The target is a DUF2285 domain-containing protein from Sphingomonadaceae, or possibly one domain of it. Its binding site is mostly helical and mixes hydrophobic with charged side chains.

Target sequence: MNSASFSETLPHCDHVTDYDLSHLRTYLQLLDIAAQGRIDWTEAVYQVFEIEPAEDPVRARRLYDAHLDRARWMTRHGYRQLAAFERTDPRFR

Starting nanobody: QVQLVESGGALVQPGGSLRLSCAASGFSIKYSLFRWYRQAPGKEREWVAGMIVLLGPTSYEDSVKGRFTISRDDARNTVYLQMNSLKPEDTAVYYCNVLDEGHYWGQGTQVTVSS

Backbone model:
């Protein structure tokens, strides 16, 4: 498959989605970079999404903003939902 | 490429302690939702403990709470399970698992708690 598919818009959703489950690493990478405060958003986009921001800066900024916003929601709400689900999954074998 | 390798399983007497290791290669475990599972003979695999490695929050199954502790060593790309006050019912094969863009499992390490 050609590199991970990223959506430029993520709906504000109160539950963890299938898209979230396939982009958990993306969210954590963005949170780590943002917490350090040492690199700008274009470098973050290059490192995390593996695209060159200069080639399409509008798309690059949309990806960054959408995924960072969602990553912050995951920290406040989403990971708690995942932890509860996984504690009750007896069928994983 | 991507690999998880558990180690540290052994035979130990009740009340003893062990530390299990899960070493990751091919990816940074720091950006993972990490879990320990176990499977006793004749039983289904059950979740034991979990950690959002970057952020730090941990959770534990009720029967191990207070006895088991997850910790990490980012420099060694490794997550640990410290098991104290071991009981015969802790006897199982212990597996590490990472929920990421895919499910990755180790091969397991045998823990036996017996007199």

Numbering runs sequentially along each chain, without an antibody scheme. All structures and binding effects here are computed estimates that only experiments could confirm.

Initially, the nanobody's CDR1 and CDR3 meet the target helix bearing Leu24, Arg25, Leu28 and Asp32. CDR2 reaches across to the target's Tyr79, while binder Arg35 pairs with target Glu86.

## Trial 1: CDR1 and CDR2

S32G+I52D+L54V is expected to be a far weaker binder than the start, with no reliable pose. Binder Ile52 originally rests on target Tyr79, and Leu54 on target Leu28 and Asp32. Adding charge and shortening a side chain may spoil this packing, though no substitution is tested alone.

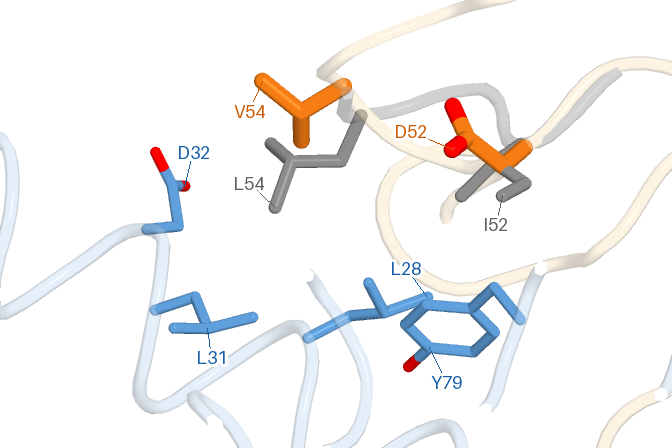
L54V and I52D laid onto the earlier pose near Leu28, Asp32 and Tyr79, with old side chains gray, new ones orange and target residues blue. The close-ups each come from a single predicted structure, whose polar contacts are dashed; some don't hold up in repeat predictions, and the text doesn't count them.

## Trial 2: Positions 28, 31 and 32

With S28E+Y31N+S32W, a much weaker binder is again expected, and its placement is uncertain. Asparagine probably cannot cover target Arg25, Leu28, Gln29 and Asp32 as binder Tyr31 does, and tryptophan may crowd the space a small serine occupies.

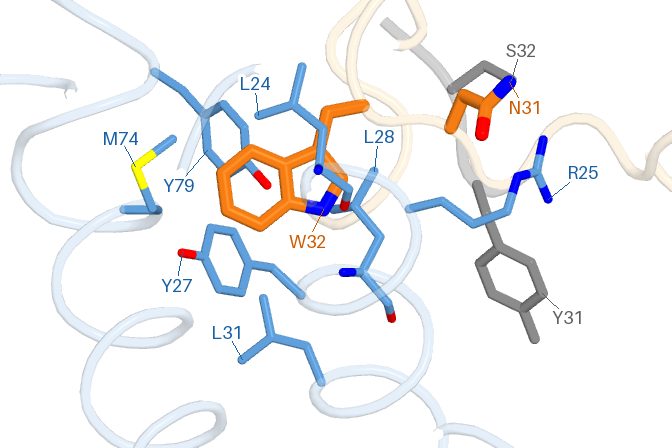
S32W and Y31N laid onto the earlier pose near target Arg25, Leu28 and Tyr79.

## Trial 3: Positions 31 and 55

Y31E+L55K is expected to bind far more weakly, and no dependable complex emerges. Glutamate replaces a hydrogen-bond donor to target Asp32 with a like charge. Lysine brings charge where binder Leu55 lies against target Leu28, Thr75 and Tyr79. Either could be costly.

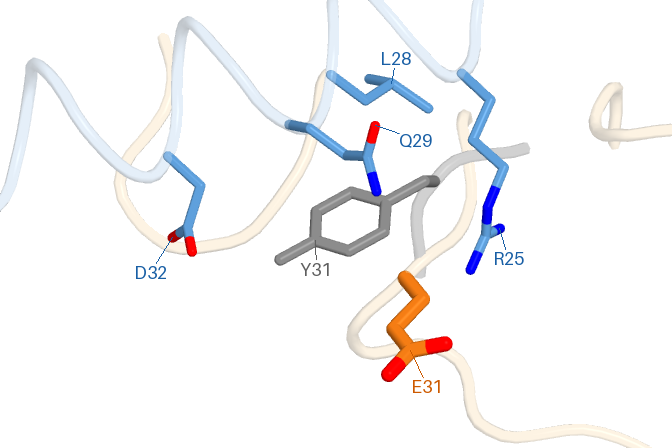
Y31E beside target Arg25, Leu28, Gln29 and Asp32.

## Trial 4: Position 33

L33Y is expected to be a stronger binder and becomes the running best. The leucine touches target Leu24, whereas tyrosine packs against Leu82 and hydrogen-bonds to Glu86. Binder Tyr37 also bonds to Glu86, Glu44 pairs with target Arg93, and Ile52 reaches target Leu28. A ring with a polar tip seems to suit this boundary between hydrophobic and acidic surface.

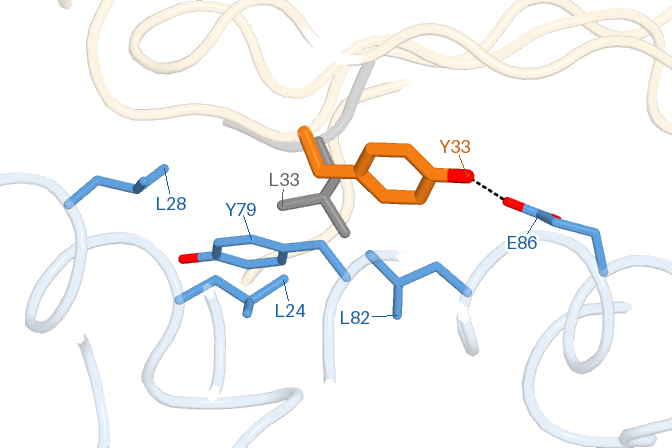
L33Y among target Leu24, Leu82 and Glu86.

## Trial 5: Position 59

S59T is expected to bind about as well as the running best and is not kept. Threonine's extra methyl group turns a glancing contact with target Ala83 into packing, apparently to little effect.

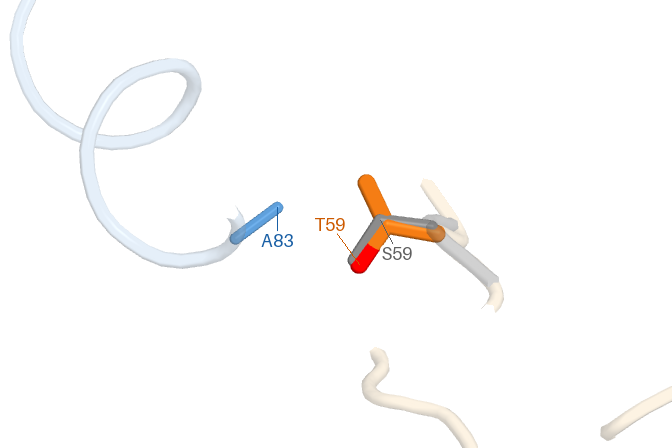
S59T beside target Ala83.

## Trial 6: Positions 31, 52 and 101

Y31F+I52L+E101V gives what is expected to be a weaker binder. Phenylalanine keeps the tyrosine's packing but cannot hydrogen-bond to target Asp32, and Val101 only grazes target Arg25. Binder positions 52 and 55 both lose target Tyr79, although Pro57 gains it, and Glu44 loses its salt bridge. The cost cannot be assigned to one substitution.

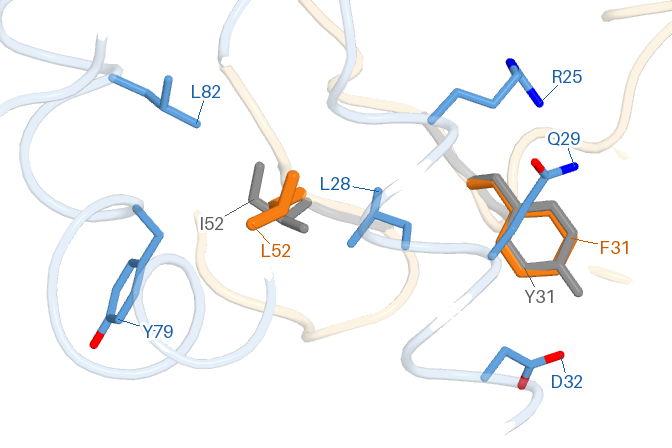
Y31F and I52L near target Leu28, Asp32 and Tyr79.

## Trial 7: Position 33

For Y33I, the expectation is a weaker binder. Isoleucine packs against target Tyr79 instead of Leu82, and binder positions 33 and 37 both lose their hydrogen bonds to Glu86. A new one from binder Trp47 apparently does not compensate. As with leucine, an aliphatic side chain seems less suitable than tyrosine.

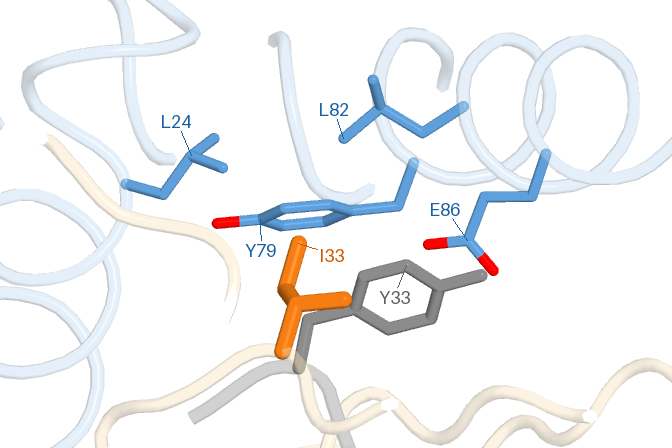
Y33I among target Tyr79, Leu82 and Glu86.

## Trial 8: Positions 30 and 35

K30E+R35H is expected to be a much weaker binder and lacks a credible pose. It removes the binder's positive partners for two target acids, Lys30 for Asp32 and Arg35 for Glu86. The new glutamate may also repel Asp32.

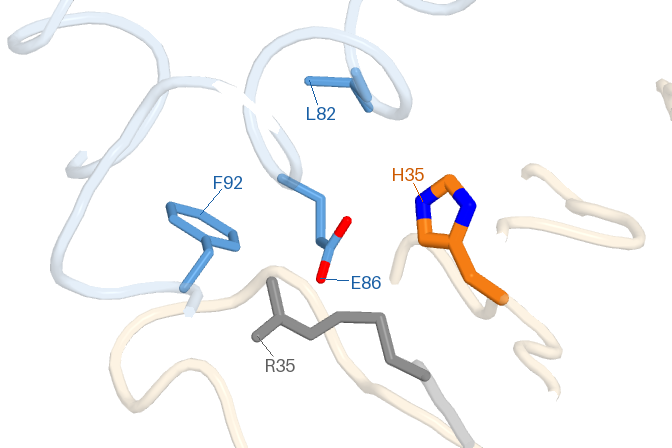
R35H near target Leu82, Glu86 and Phe92.

## Trial 9: Positions 33, 35 and 54

Y33F+R35T+L54Q is also expected to bind much more weakly, with its orientation unresolved. Target Glu86 loses both a hydroxyl partner and a countercharge, while a polar glutamine replaces the leucine covering target Leu28. These effects cannot be separated.

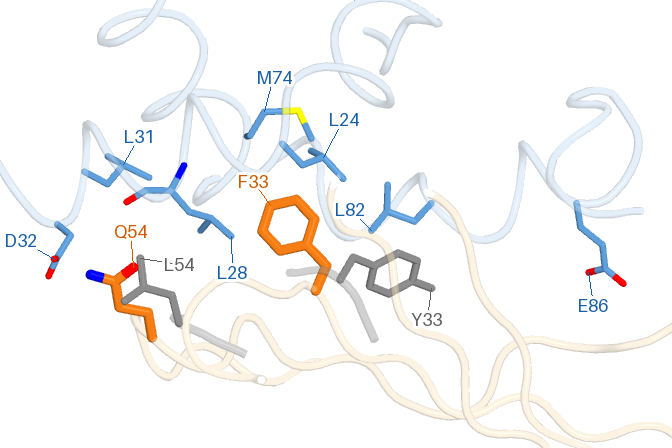
Y33F and L54Q near target Leu28, Asp32, Leu82 and Glu86.

## Trial 10: Positions 31, 33 and 101

Y31R+Y33Q+E101Q yields no trustworthy pose and is expected to be a far weaker binder. Binder Glu101 has no stable contact to lose, so the likelier cause is replacing the tyrosines that pack against the target and bond to its Asp32 and Glu86.

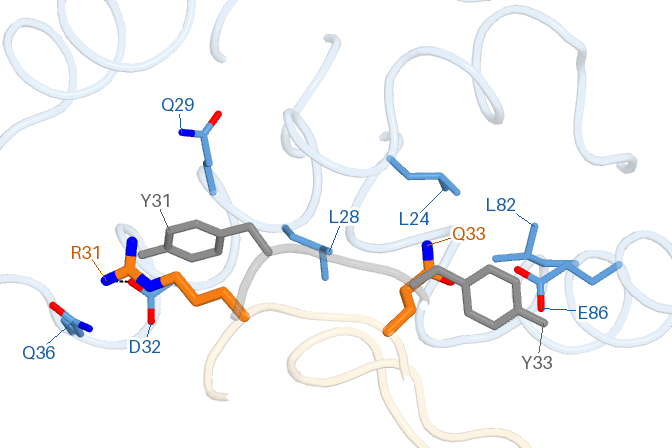
Y31R and Y33Q near target Leu28, Asp32, Leu82 and Glu86.

## Trial 11: Positions 100 and 101

D100G+E101D is expected to be a stronger binder and takes over as the running best. Binder Asp100, which initially paired with target Arg25, only brushes Leu21 in the L33Y design. Gly100 instead makes a backbone-to-backbone hydrogen bond with target Leu24, and Asp101 forms a salt bridge with Arg25 that the longer glutamate lacks. Together they seem to seat CDR3 better, although binder Glu44 loses target Arg93.

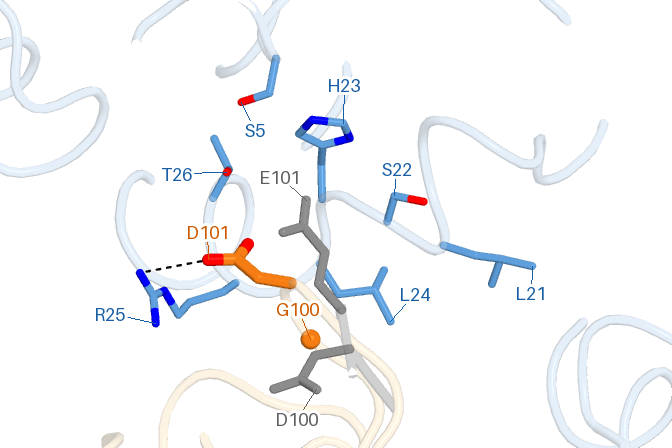
D100G and E101D near target Leu21, Leu24 and Arg25.

## Trial 12: Positions 33, 59 and 100

Y33F+S59Y+G100S is expected to be neither stronger nor weaker as a binder, so the running best stands. Phe33 retains target Leu82, but the hydrogen bonds from binder positions 33 and 37 to Glu86 disappear. Meanwhile Tyr59 packs against target Ala83, Ser100 bonds through its backbone to Leu24 and Arg25, and binder His103 meets target Phe92. Gains and losses may cancel.

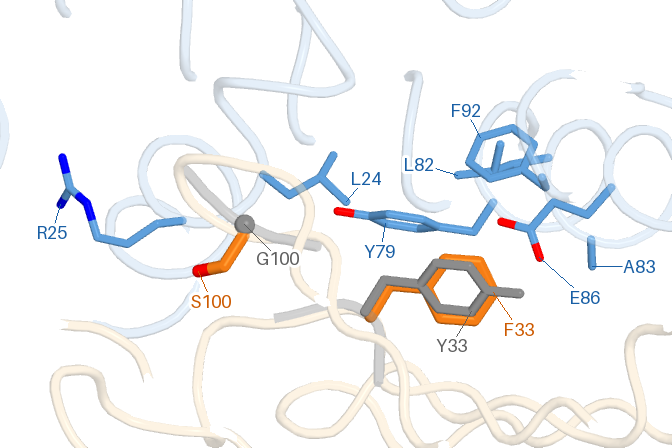
Y33F and G100S near target Leu24, Arg25, Leu82 and Glu86.

## Trial 13: Positions 31, 35 and 99

From Y31F+R35K+L99V comes a design expected to bind far more weakly, with no convincing placement. The hydroxyl for target Asp32 is gone, and valine offers less surface to target Leu24. Lysine keeps the charge but may not reproduce arginine's reach and hydrogen bonding to target Glu86.

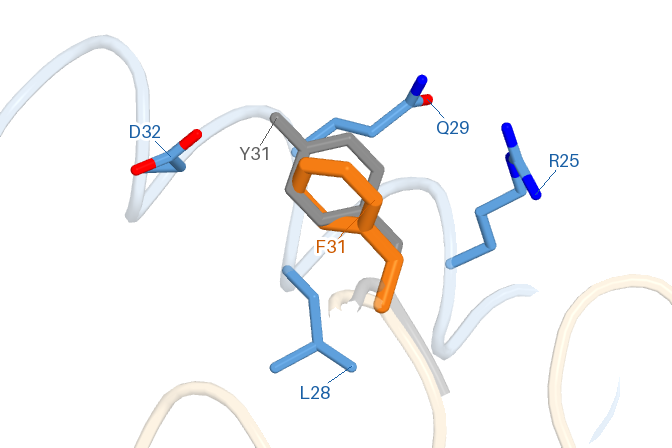
Y31F beside target Arg25, Leu28, Gln29 and Asp32.

## Trial 14: Position 35

R35H alone is expected to be a far weaker binder. The shorter, mostly neutral histidine loses the salt bridge to target Glu86 and only skims Leu82 and Ala83. The pose shifts: binder Tyr33, Tyr37 and Trp47 lose bonds or packing with Glu86, and Tyr33 settles against target Leu24, Leu28 and Tyr79. Arg35 thus appears to organize its neighbors around Glu86.

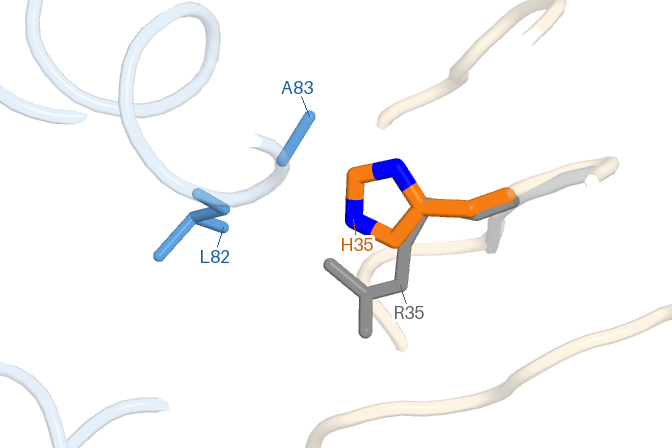
R35H near target Leu82 and Ala83, with the old binder laid onto the new pose.

## Trial 15: Positions 31, 55 and 99

Y31R+L55M+L99I is expected to be a much weaker binder. In a shifted pose, Arg31 pairs with target Asp32, but binder Lys30 loses that partner. Binder positions 31, 52, 54 and 55 all leave target Leu28, and position 99 trades Leu24 for Phe92. The new contacts seem a poor exchange for that hydrophobic packing.

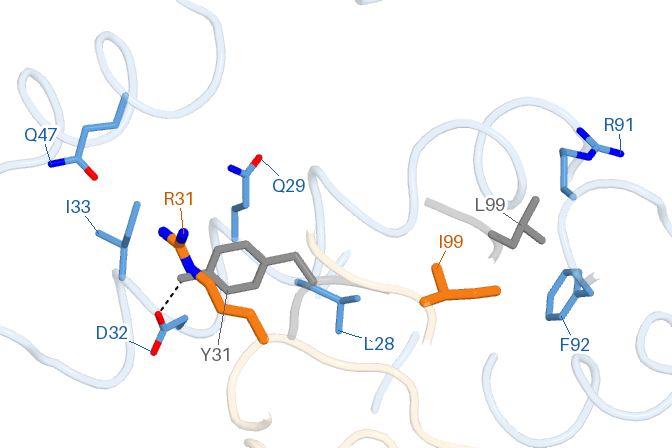
Y31R and L99I near target Leu28, Asp32 and Phe92.

## Trial 16: Positions 28, 32 and 99

S28T+S32T+L99I is expected to be a stronger binder and becomes the running best. The contacts do not explain why: binder position 28 still has no lasting partner, 32 still grazes target Leu28, and 99 still rests on Leu24. The three beta-branched side chains might steady the loops.

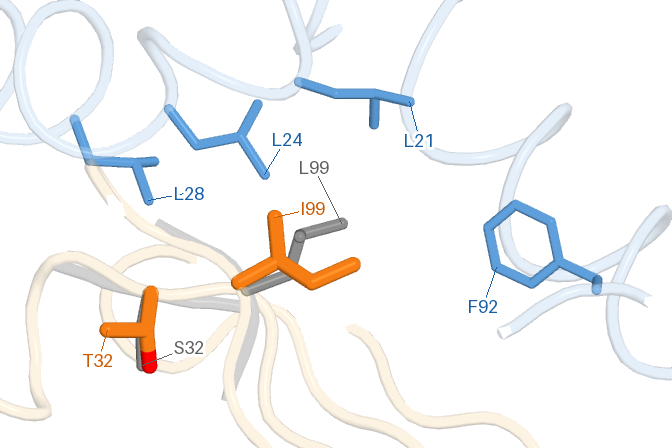
L99I and S32T near target Leu24 and Leu28.

## The design and its interface

The best design overall carries S28T+S32T+L33Y+L99I+D100G+E101D. It has a confidently modelled interface and is expected to be a far stronger binder than the start.

Final nanobody: QVQLVESGGALVQPGGSLRLSCAASGFTIKYTYFRWYRQAPGKEREWVAGMIVLLGPTSYEDSVKGRFTISRDDARNTVYLQMNSLKPEDTAVYYCNVIGDGHYWGQGTQVTVSS

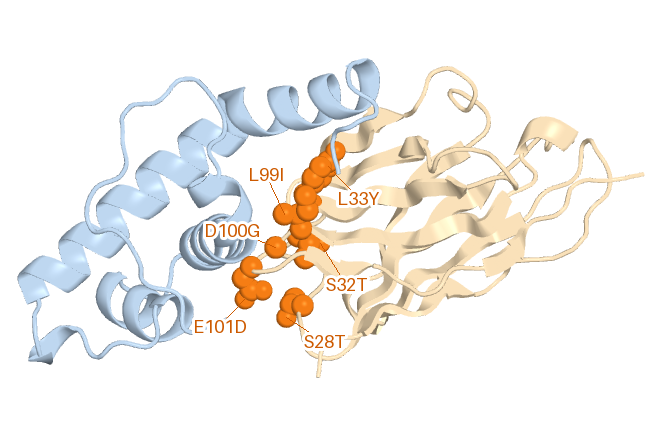
The final complex, with the target pale blue, the binder pale orange and side chains differing from the start as orange spheres.

The predictions favor a binder that covers the target's hydrophobic surface and answers the charges around it. Target Glu86 is best met by binder Arg35, supported by Tyr33, Tyr37 and Trp47. Phenylalanine at 33 is tolerated in one combination, whereas leucine and isoleucine fare worse than tyrosine.

Along the target's Leu28 helix, the favored binder has Tyr31 for broad packing and a hydrogen bond to Asp32, with Lys30 supplying the countercharge. Aliphatic side chains at binder positions 52, 54 and 55 cover target Leu28 and Tyr79, and another at 99 covers Leu24. A small residue at 100 accompanies backbone bonding to the helix, while Asp101 pairs with target Arg25.

The clearest substitution to avoid is histidine for Arg35. The predictions also disfavor replacing Tyr31 or putting polar or charged side chains at 52, 54 and 55, although that evidence comes only from combined substitutions.